# Reading an S100 surface: study rounds for a small helical binder

The surface in question is a greasy groove with an acidic rim. It belongs to Protein S100 from the fish Gouania willdenowi, a member of a family of small calcium-binding proteins. The binder that covers it is a 69-residue minibinder. Every structure and every outcome below is computed by a prediction model, and no experiment has tested any of them.

Target sequence: MCDPCQGISETTLAIGLLYKVFHQYAASDDDKEHLSKSEVKTLLTSEIPCLFKDQNDAADQIFSDLDQNGDQKLDFPEFMTLVASLGVIFHEIFHEIEENHNENNEH

Starting binder sequence: SRALKVLLMVTIKAYIKAYREQGNTRVADLYQRFLNEVENDEEMDTNFTWTDLAREMRRYRRMVYRAQQ

Co-folded model of the target and the binder:
């Protein structure tokens, strides 16, 4: 932990969890600093099954677009680009869930 | 980009499944039409941004709301 970060906010904790998840899945082979295509597929289906269950072709297409170097691996910055894209999707999903609860159709 | 287009399609497919399982075929069919639009939109392969992704999802939400009025 660096000295400028005298406390752990929820945002910093969330970033740390993403770091941990990245390295957890990257550790399944010898290259612990990158995710292979199969590791990305496993990560998406295991961590986000509500979207990625039975969507194997989607992971391949996403991987190809994010792999800027063409080395068939994703580094942590490329993984975080994927996370940001998912954040946009989930931001809209969470807004819909909140709006449905606030309709009060069930009280 | 193509990754964003694919992520949008994945999301639409998840909505289709969820609404069909709830018996809401009207909304599920509406999301199926959105999926067909996205699949056929070649501009999204190259010129699709995070802002565009959010805008499309908000548009879908508004159209679904109107369809249920």
């Amino acid at each position: 932990m660096c000295d400028p970060c005298q406390g752990i906010s929820e945002t910093t904790l969330a970033i740390g969890l993403l770091y941990k998840v990245f390295h957890q899945y990257a550790a399944s082979d010898d290259d612990k600093e990158h995710l292979s295509k199969s590791e990305v597929k496993t990560l998406l289906t295991s961590e986000i099954p509500c979207l990625f269950k039975d969507q194997n072709d989607a992971a391949d297409q996403i991987f190809s677009d994010l792999d800027q170097n063409g080395d068939q691996k994703l580094d942590f910055p490329e993984f975080m680009t994927l996370v940001a894209s998912l954040g946009v999707i989930f931001h809209e999903i969470f807004h819909e869930i909140e709006e449905n609860h606030n309709e009060n159709n069930e009280h | 980009s193509r990754a964003l287009k694919v992520l949008l399609m994945v999301t639409i497919k998840a909505y289709i499944k969820a609404y069909r399982e709830q018996g809401n075929t009207r909304v599920a069919d509406l999301y199926q039409r959105f999926l067909n639009e996205v699949e056929n939109d070649e501009e999204m392969d190259t010129n699709f941004t995070w802002t565009d992704l959010a805008r499309e999802m908000r548009r879908y939400r508004r159209m679904v709301y109107r369809a249920q009025q």

On the target, L51, F52, A58, I62, L82, V88 and I89 supply most of the greasy contact. D65 lies at one end of the site, while E92, E96, E99 and E103 make the other end strongly negative, with N100 and H101 among them.

The starting binder lays two helices here. In helix 1, L4, V6, L7, V10, T11 and A14 cover the groove, and Y15 hydrogen-bonds to target E96. In helix 4, W50, L53 and M57 add packing, and R58 and R61 form salt bridges with the target's glutamates. This design is the first template. Each round tests its swaps on the current template, which changes only when a variant is predicted to bind better.

## T11R with L53M

Problem: In the template, binder T11 (helix 1) packs on target I89, and binder L53 (helix 4) packs on target V88 and I89. T11 becomes arginine and L53 becomes methionine. How does the pair fare?

Solution: It is a far poorer predicted binder, and the template stays. The model settles on no reliable placement, so there are no new contacts to read. One plausible reason is that R11 brings a charge to a spot beside greasy I89, but the round cannot separate the two swaps.

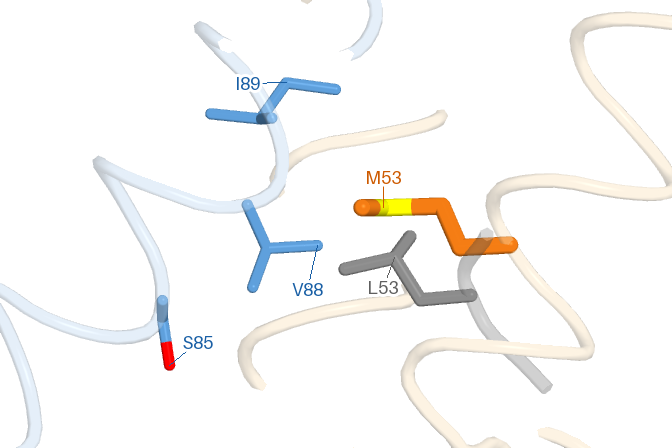
Close-up of L53M, with the old binder side chain gray, the new one orange, and target residues S85, V88 and I89 blue. Throughout, dashed lines are the polar contacts of just the one model drawn; the text counts only contacts that most of the models share.

## V10I with L53R

Problem: Binder V10, in the middle of helix 1, packs on target L51, F52 and Q55. L53 still covers V88 and I89. What happens when V10 gains one carbon as isoleucine and L53 turns into arginine?

Solution: The variant is predicted to bind far worse, so the template is kept. Again the binder has no dependable pose. V10I is a mild change and L53R a drastic one, since it sets a charge against two greasy target residues. That may be the cause, though the swaps are not tested apart.

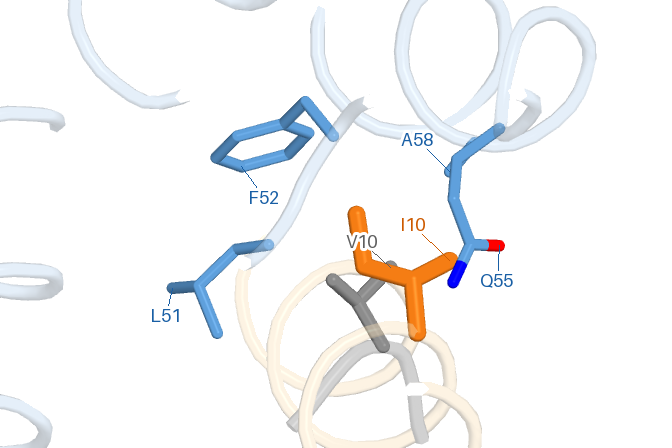
Close-up of V10I, laid onto the earlier design's pose, with target residues L51, F52, Q55 and A58.

## V10N with Y15F

Problem: V10 keeps its packing on L51, F52 and Q55, and binder Y15, further along helix 1, hydrogen-bonds to target E96. Asparagine replaces V10, and phenylalanine replaces Y15. Does the interface tolerate both?

Solution: No; this is a far poorer predicted binder, and the template carries on. No trustworthy pose emerges. Asparagine is polar where the valine met mostly greasy neighbors, and phenylalanine lacks the hydroxyl that tyrosine offers E96. Either loss could matter, and the round doesn't say which does.

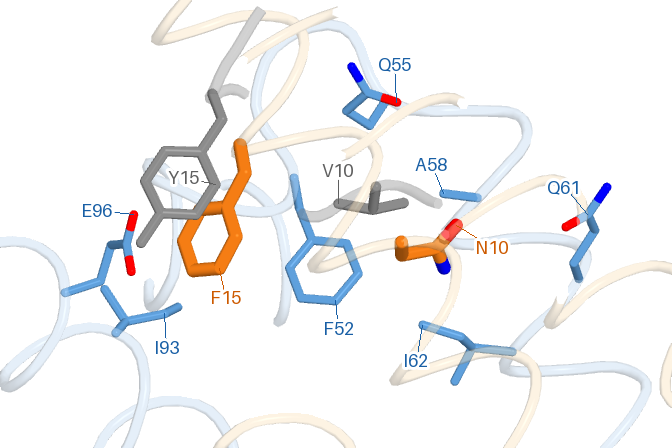
Close-up of V10N and Y15F, with target residues F52, Q55, A58, Q61, I62, I93 and E96.

## N24R

Problem: Binder N24 sits in the loop after helix 1 and has no steady contact with the target. The acidic end of the site is nearby. What does an arginine do here?

Solution: The swap gives a better predicted binder, which becomes the new template. R24 hydrogen-bonds to target N100 and forms a salt bridge with E103. Elsewhere, binder Y31 gains a hydrogen bond to E96 while Y15 loses its own. A positive charge facing an acidic patch is the likely benefit.

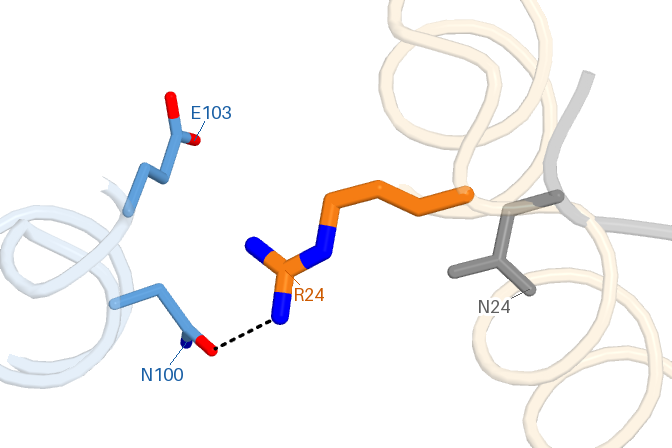
Close-up of N24R, with target residues N100 and E103.

## T11F with Y15W

Problem: In the new template, T11 packs on target I89 and I93, and Y15 packs on I93 and E96. Both swaps bring in larger aromatic rings: phenylalanine at 11 and tryptophan at 15. Is bigger better?

Solution: Far from it: the pair is predicted to bind far worse, and the template holds. F11 still meets I89 and I93, but W15 keeps only I93. Away from the swaps, R24 loses its hydrogen bond to N100 and L7 its packing on F52. The added bulk may disturb the fit, though neither ring is tested alone.

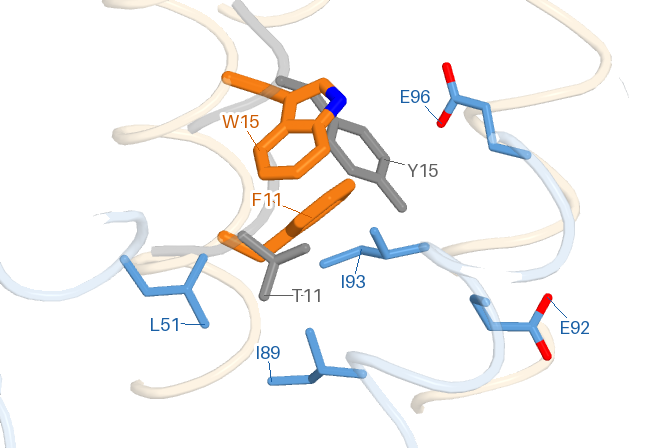
Close-up of T11F and Y15W, with target residues L51, I89, E92, I93 and E96.

## W50Q

Problem: Binder W50, in helix 4, packs on target A84, S85 and V88 and hydrogen-bonds to S85. Glutamine is smaller and polar. Can it stand in for the tryptophan?

Solution: It can, and the result is a better predicted binder and the next template. Q50 keeps the hydrogen bond to S85 but shows none of the tryptophan's packing. Fewer contacts do not explain a gain. At most, one can infer that a polar side chain suits S85 and that the large ring is not needed.

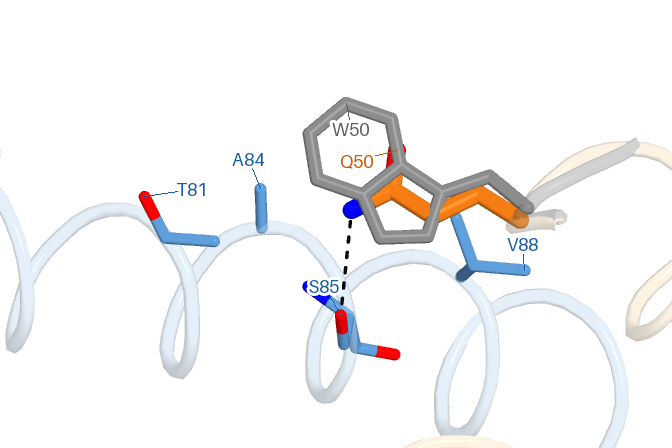
Close-up of W50Q, with target residues T81, A84, S85 and V88.

## L7F

Problem: Binder L7 (helix 1) sits in the groove against target F52, I62 and I89. Phenylalanine is also greasy, but larger. Does the wider reach pay?

Solution: The prediction hardly moves: the variant binds about as well as the template, which therefore stays. F7 keeps all three contacts and adds L82, S85 and L86. It seems that leucine already satisfies this part of the groove, so more contact brings no clear return.

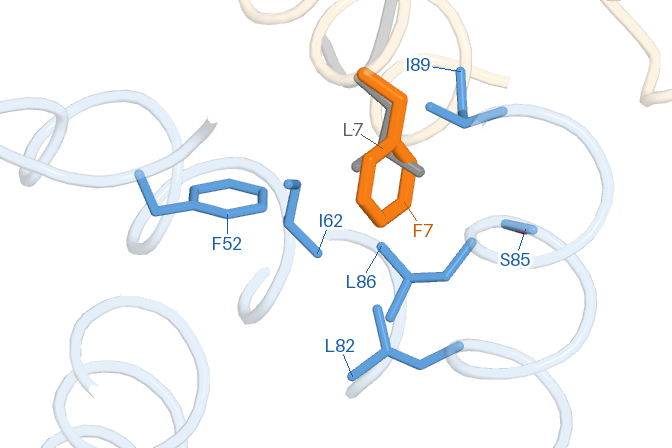
Close-up of L7F, with target residues F52, I62, L82, S85, L86 and I89.

## Y31R

Problem: Binder Y31, in helix 2, both packs on target E96 and hydrogen-bonds to it. Arginine would offer E96 an opposite charge. Is that a fair trade for the ring?

Solution: By prediction it is not. The variant is a far poorer predicted binder, and the template is unchanged. With no dependable pose, there are no contacts to show why. Opposite charge alone evidently does not rescue the position, which suggests that the tyrosine's ring and hydroxyl together matter.

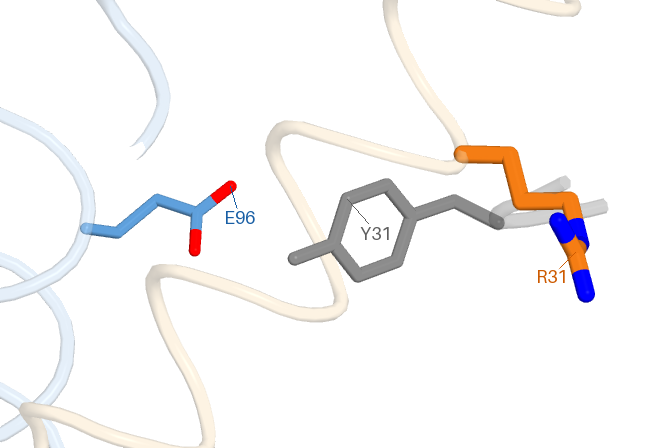
Close-up of Y31R, laid onto the earlier design's pose, with target residue E96.

## V6Y with Q22R

Problem: Near the start of helix 1, binder V6 packs on target A58, Q61 and I62. Q22, at the far end of that helix, has no steady contact. V6 becomes tyrosine and Q22 arginine. What follows?

Solution: The pair is predicted to bind worse, and the template remains. Y6 touches the same three residues as the valine, and R22 finds no lasting partner. Y31 loses its packing on E96, while K13 gains a hydrogen bond to Q55. These contacts don't settle the matter; the tyrosine's size is one possible cause.

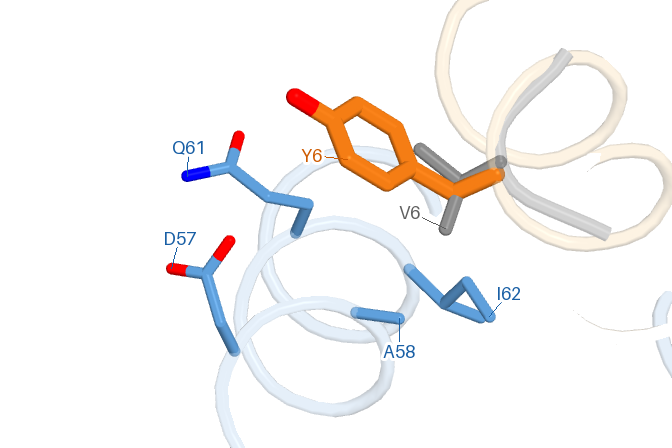
Close-up of V6Y, with target residues D57, A58, Q61 and I62.

## Q22R with R24L

Problem: Q22R returns, now beside R24L in the loop. Binder R24 currently hydrogen-bonds to the backbone of target N100, while Q22 makes no steady contact. Can an arginine at 22 cover for one lost at 24?

Solution: Not according to the model, which makes this a poorer predicted binder; the template stands. R22 only grazes N100, and L24 has no steady contact. Y31 also loses its packing on E96. Leucine cannot make the side-chain hydrogen bond that arginine made, a likely part of the loss.

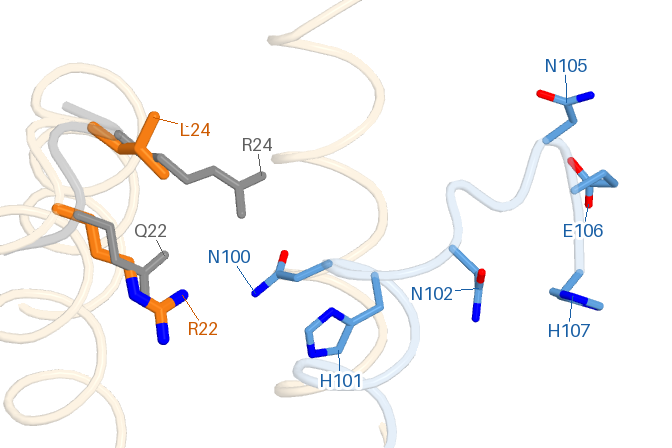
Close-up of R24L and Q22R, with target residues N100, H101, N102, N105, E106 and H107.

## R2Y with A3H

Problem: At the start of helix 1, binder R2 only brushes target Q61 and D65. A3 packs on D65 and hydrogen-bonds to it through its own backbone. Tyrosine goes in at 2 and histidine at 3. Do they use this corner better?

Solution: They do: the pair is predicted to bind better and becomes the template. Y2 packs on Q61 and D65, and its backbone hydrogen-bonds to D65. H3 packs on I62, D65 and L66, keeps the backbone bond, and adds side-chain hydrogen bonds to D65 and S85. Larger side chains that can also hydrogen-bond plausibly suit this mixed corner, but the credit is shared.

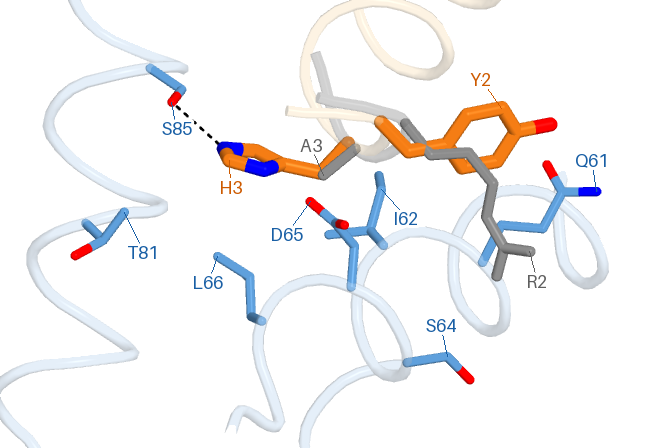
Close-up of A3H and R2Y, with target residues Q61, I62, S64, D65, L66, T81 and S85.

## T11S with Q68V

Problem: T11 packs on target I89 and I93. Binder Q68, near the end of helix 4, hydrogen-bonds to target N100. Serine replaces T11, and valine replaces Q68. How much do these small changes cost?

Solution: A great deal, by prediction: the variant binds far worse, and the template is retained. S11 makes only light contact with L51 and I89, and V68 has no steady contact. R24 and Y31 lose their hydrogen bonds as well. Serine lacks threonine's methyl group and valine cannot hydrogen-bond through its side chain, so both may contribute.

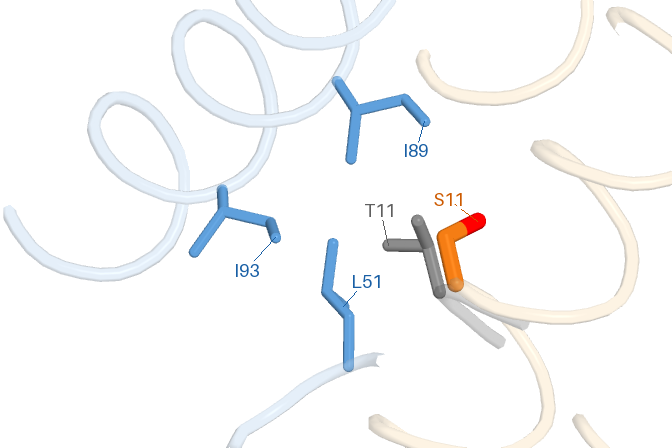
Close-up of T11S, with target residues L51, I89 and I93.

## R61Y with Q68H

Problem: Binder R61 (helix 4) has salt bridges with target E92 and E99, packs on H95, E96 and E99, and makes a backbone hydrogen bond to N100. Q68 hydrogen-bonds to N100. Tyrosine and histidine take their places. Can they hold the acidic end?

Solution: The model says they are far poorer at it, and the template stays put. Y61 packs on E96 and hydrogen-bonds to N100, but H68 has no steady contact. Both of R61's salt bridges are gone, since tyrosine carries no positive charge. That is a likely cost, though Q68H may add to it.

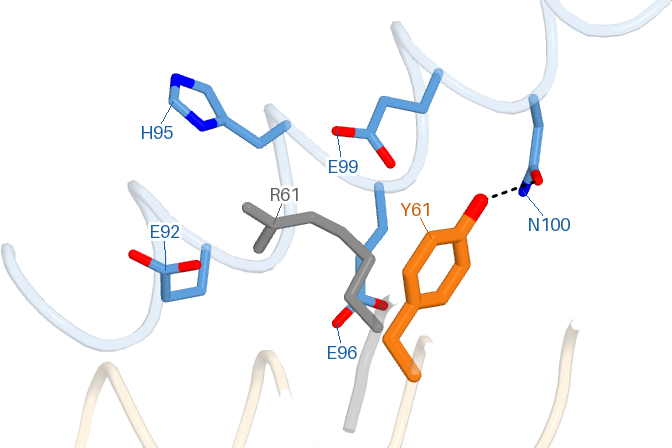
Close-up of R61Y, with target residues E92, H95, E96, E99 and N100.

## R24L

Problem: Here R24L comes alone. In the present template, R24 hydrogen-bonds to the backbone of target N100 and H101. How much rests on this one loop residue?

Solution: Much, it seems, because the variant is predicted to bind far worse; the template is kept. L24 makes no steady contact. Q68 and the backbone of R61 also lose their hydrogen bonds to N100, and Y31 its packing on E96. Swapping a charged, polar side chain for a greasy one probably gives up this end of the site.

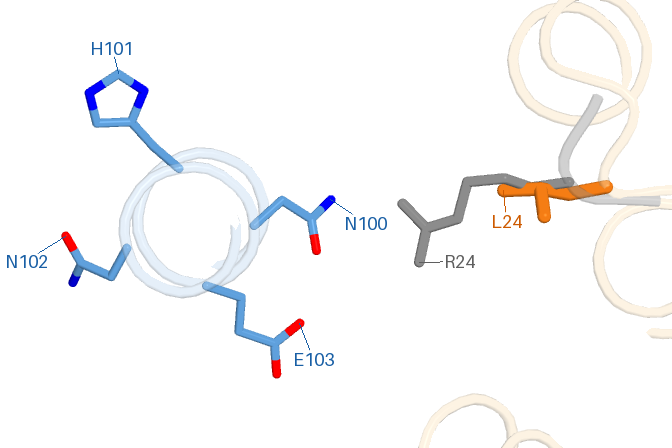
Close-up of R24L, with target residues N100, H101, N102 and E103.

## V6T

Problem: V6 still packs on target A58, Q61 and I62. Threonine is close to valine in size but carries a hydroxyl. Is the exchange harmless?

Solution: No: it is a far poorer predicted binder, and the template survives. T6 stays on A58 and I62 and even hydrogen-bonds to Q61. R24 loses its bond to N100's backbone, and Y31 its packing on E96. The local contacts don't account for so large a drop; threonine's polarity in a greasy spot may be part of it.

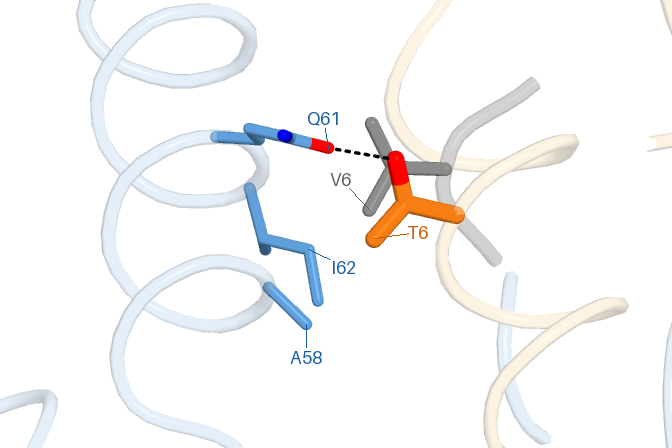
Close-up of V6T, with target residues A58, Q61 and I62.

## A54K with R61T

Problem: Binder A54 (helix 4) lightly touches target V88 and E92. R61 holds its salt bridges with E92 and E99. Lysine goes in at 54 as threonine replaces R61. Does moving the positive charge work?

Solution: The pair is predicted to bind far worse, so the template is not replaced. K54 packs on E92, but T61 keeps only its packing on E96. R24 also loses its hydrogen bond to N100's backbone. Losing R61's charge among the glutamates is a reasonable suspect, though A54K is not tested alone.

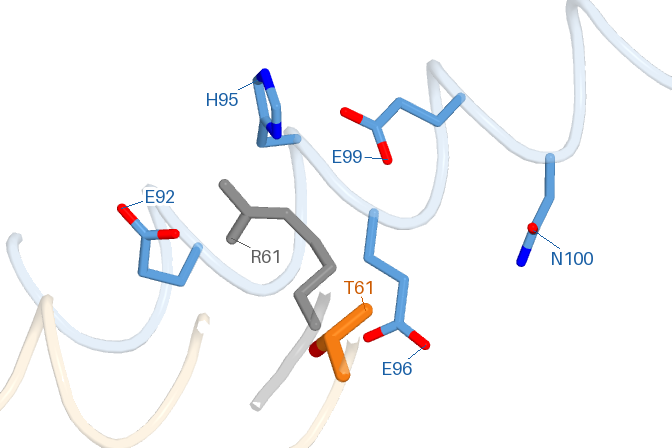
Close-up of R61T, with target residues E92, H95, E96, E99 and N100.

## The best design

The overall best is the template set by R2Y with A3H, which also carries N24R and W50Q. It is a far better predicted binder than the starting design.

Final binder sequence: SYHLKVLLMVTIKAYIKAYREQGRTRVADLYQRFLNEVENDEEMDTNFTQTDLAREMRRYRRMVYRAQQ

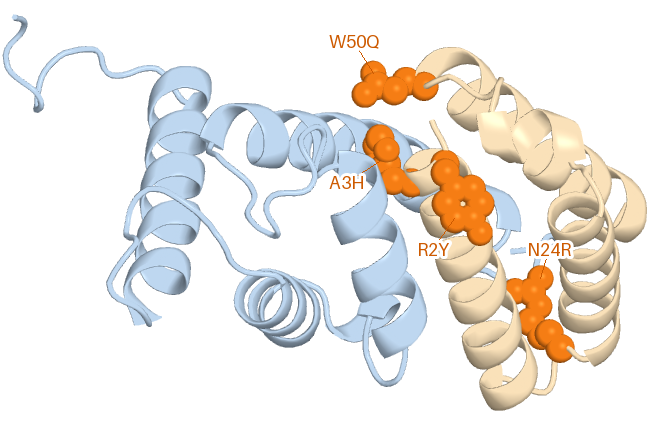
The whole final complex, with the target pale blue, the binder pale orange, and the side chains that differ from the start as orange spheres.

## What this target wants from a binder

The predictions favor a greasy center. Binder positions 6, 7, 10 and 53 meet target residues such as F52, A58, I62, V88 and I89, and they call for medium-sized greasy side chains. Valine at 6 beats threonine in a clean test, and at 7 leucine and phenylalanine come out even. Valine at 10 and leucine at 53 also hold, but their replacements were tried only in pairs. Threonine at 11 outlasts arginine, phenylalanine and serine, with the same caveat.

At the acidic end, the predictions favor arginine at 24, where both asparagine and leucine do worse. Arginine at 61 pairs with E92 and E99, and tyrosine at 31 serves E96 better than arginine does. Tyrosine at 15 and glutamine at 68 look useful, though only paired swaps test them. Around D65 and S85, tyrosine at 2 and histidine at 3 help as a pair, and glutamine at 50 is preferred to tryptophan.

What to avoid follows from this: polar or charged side chains in the greasy center, the loss of positive charge near the glutamates, and extra bulk added only for more contact.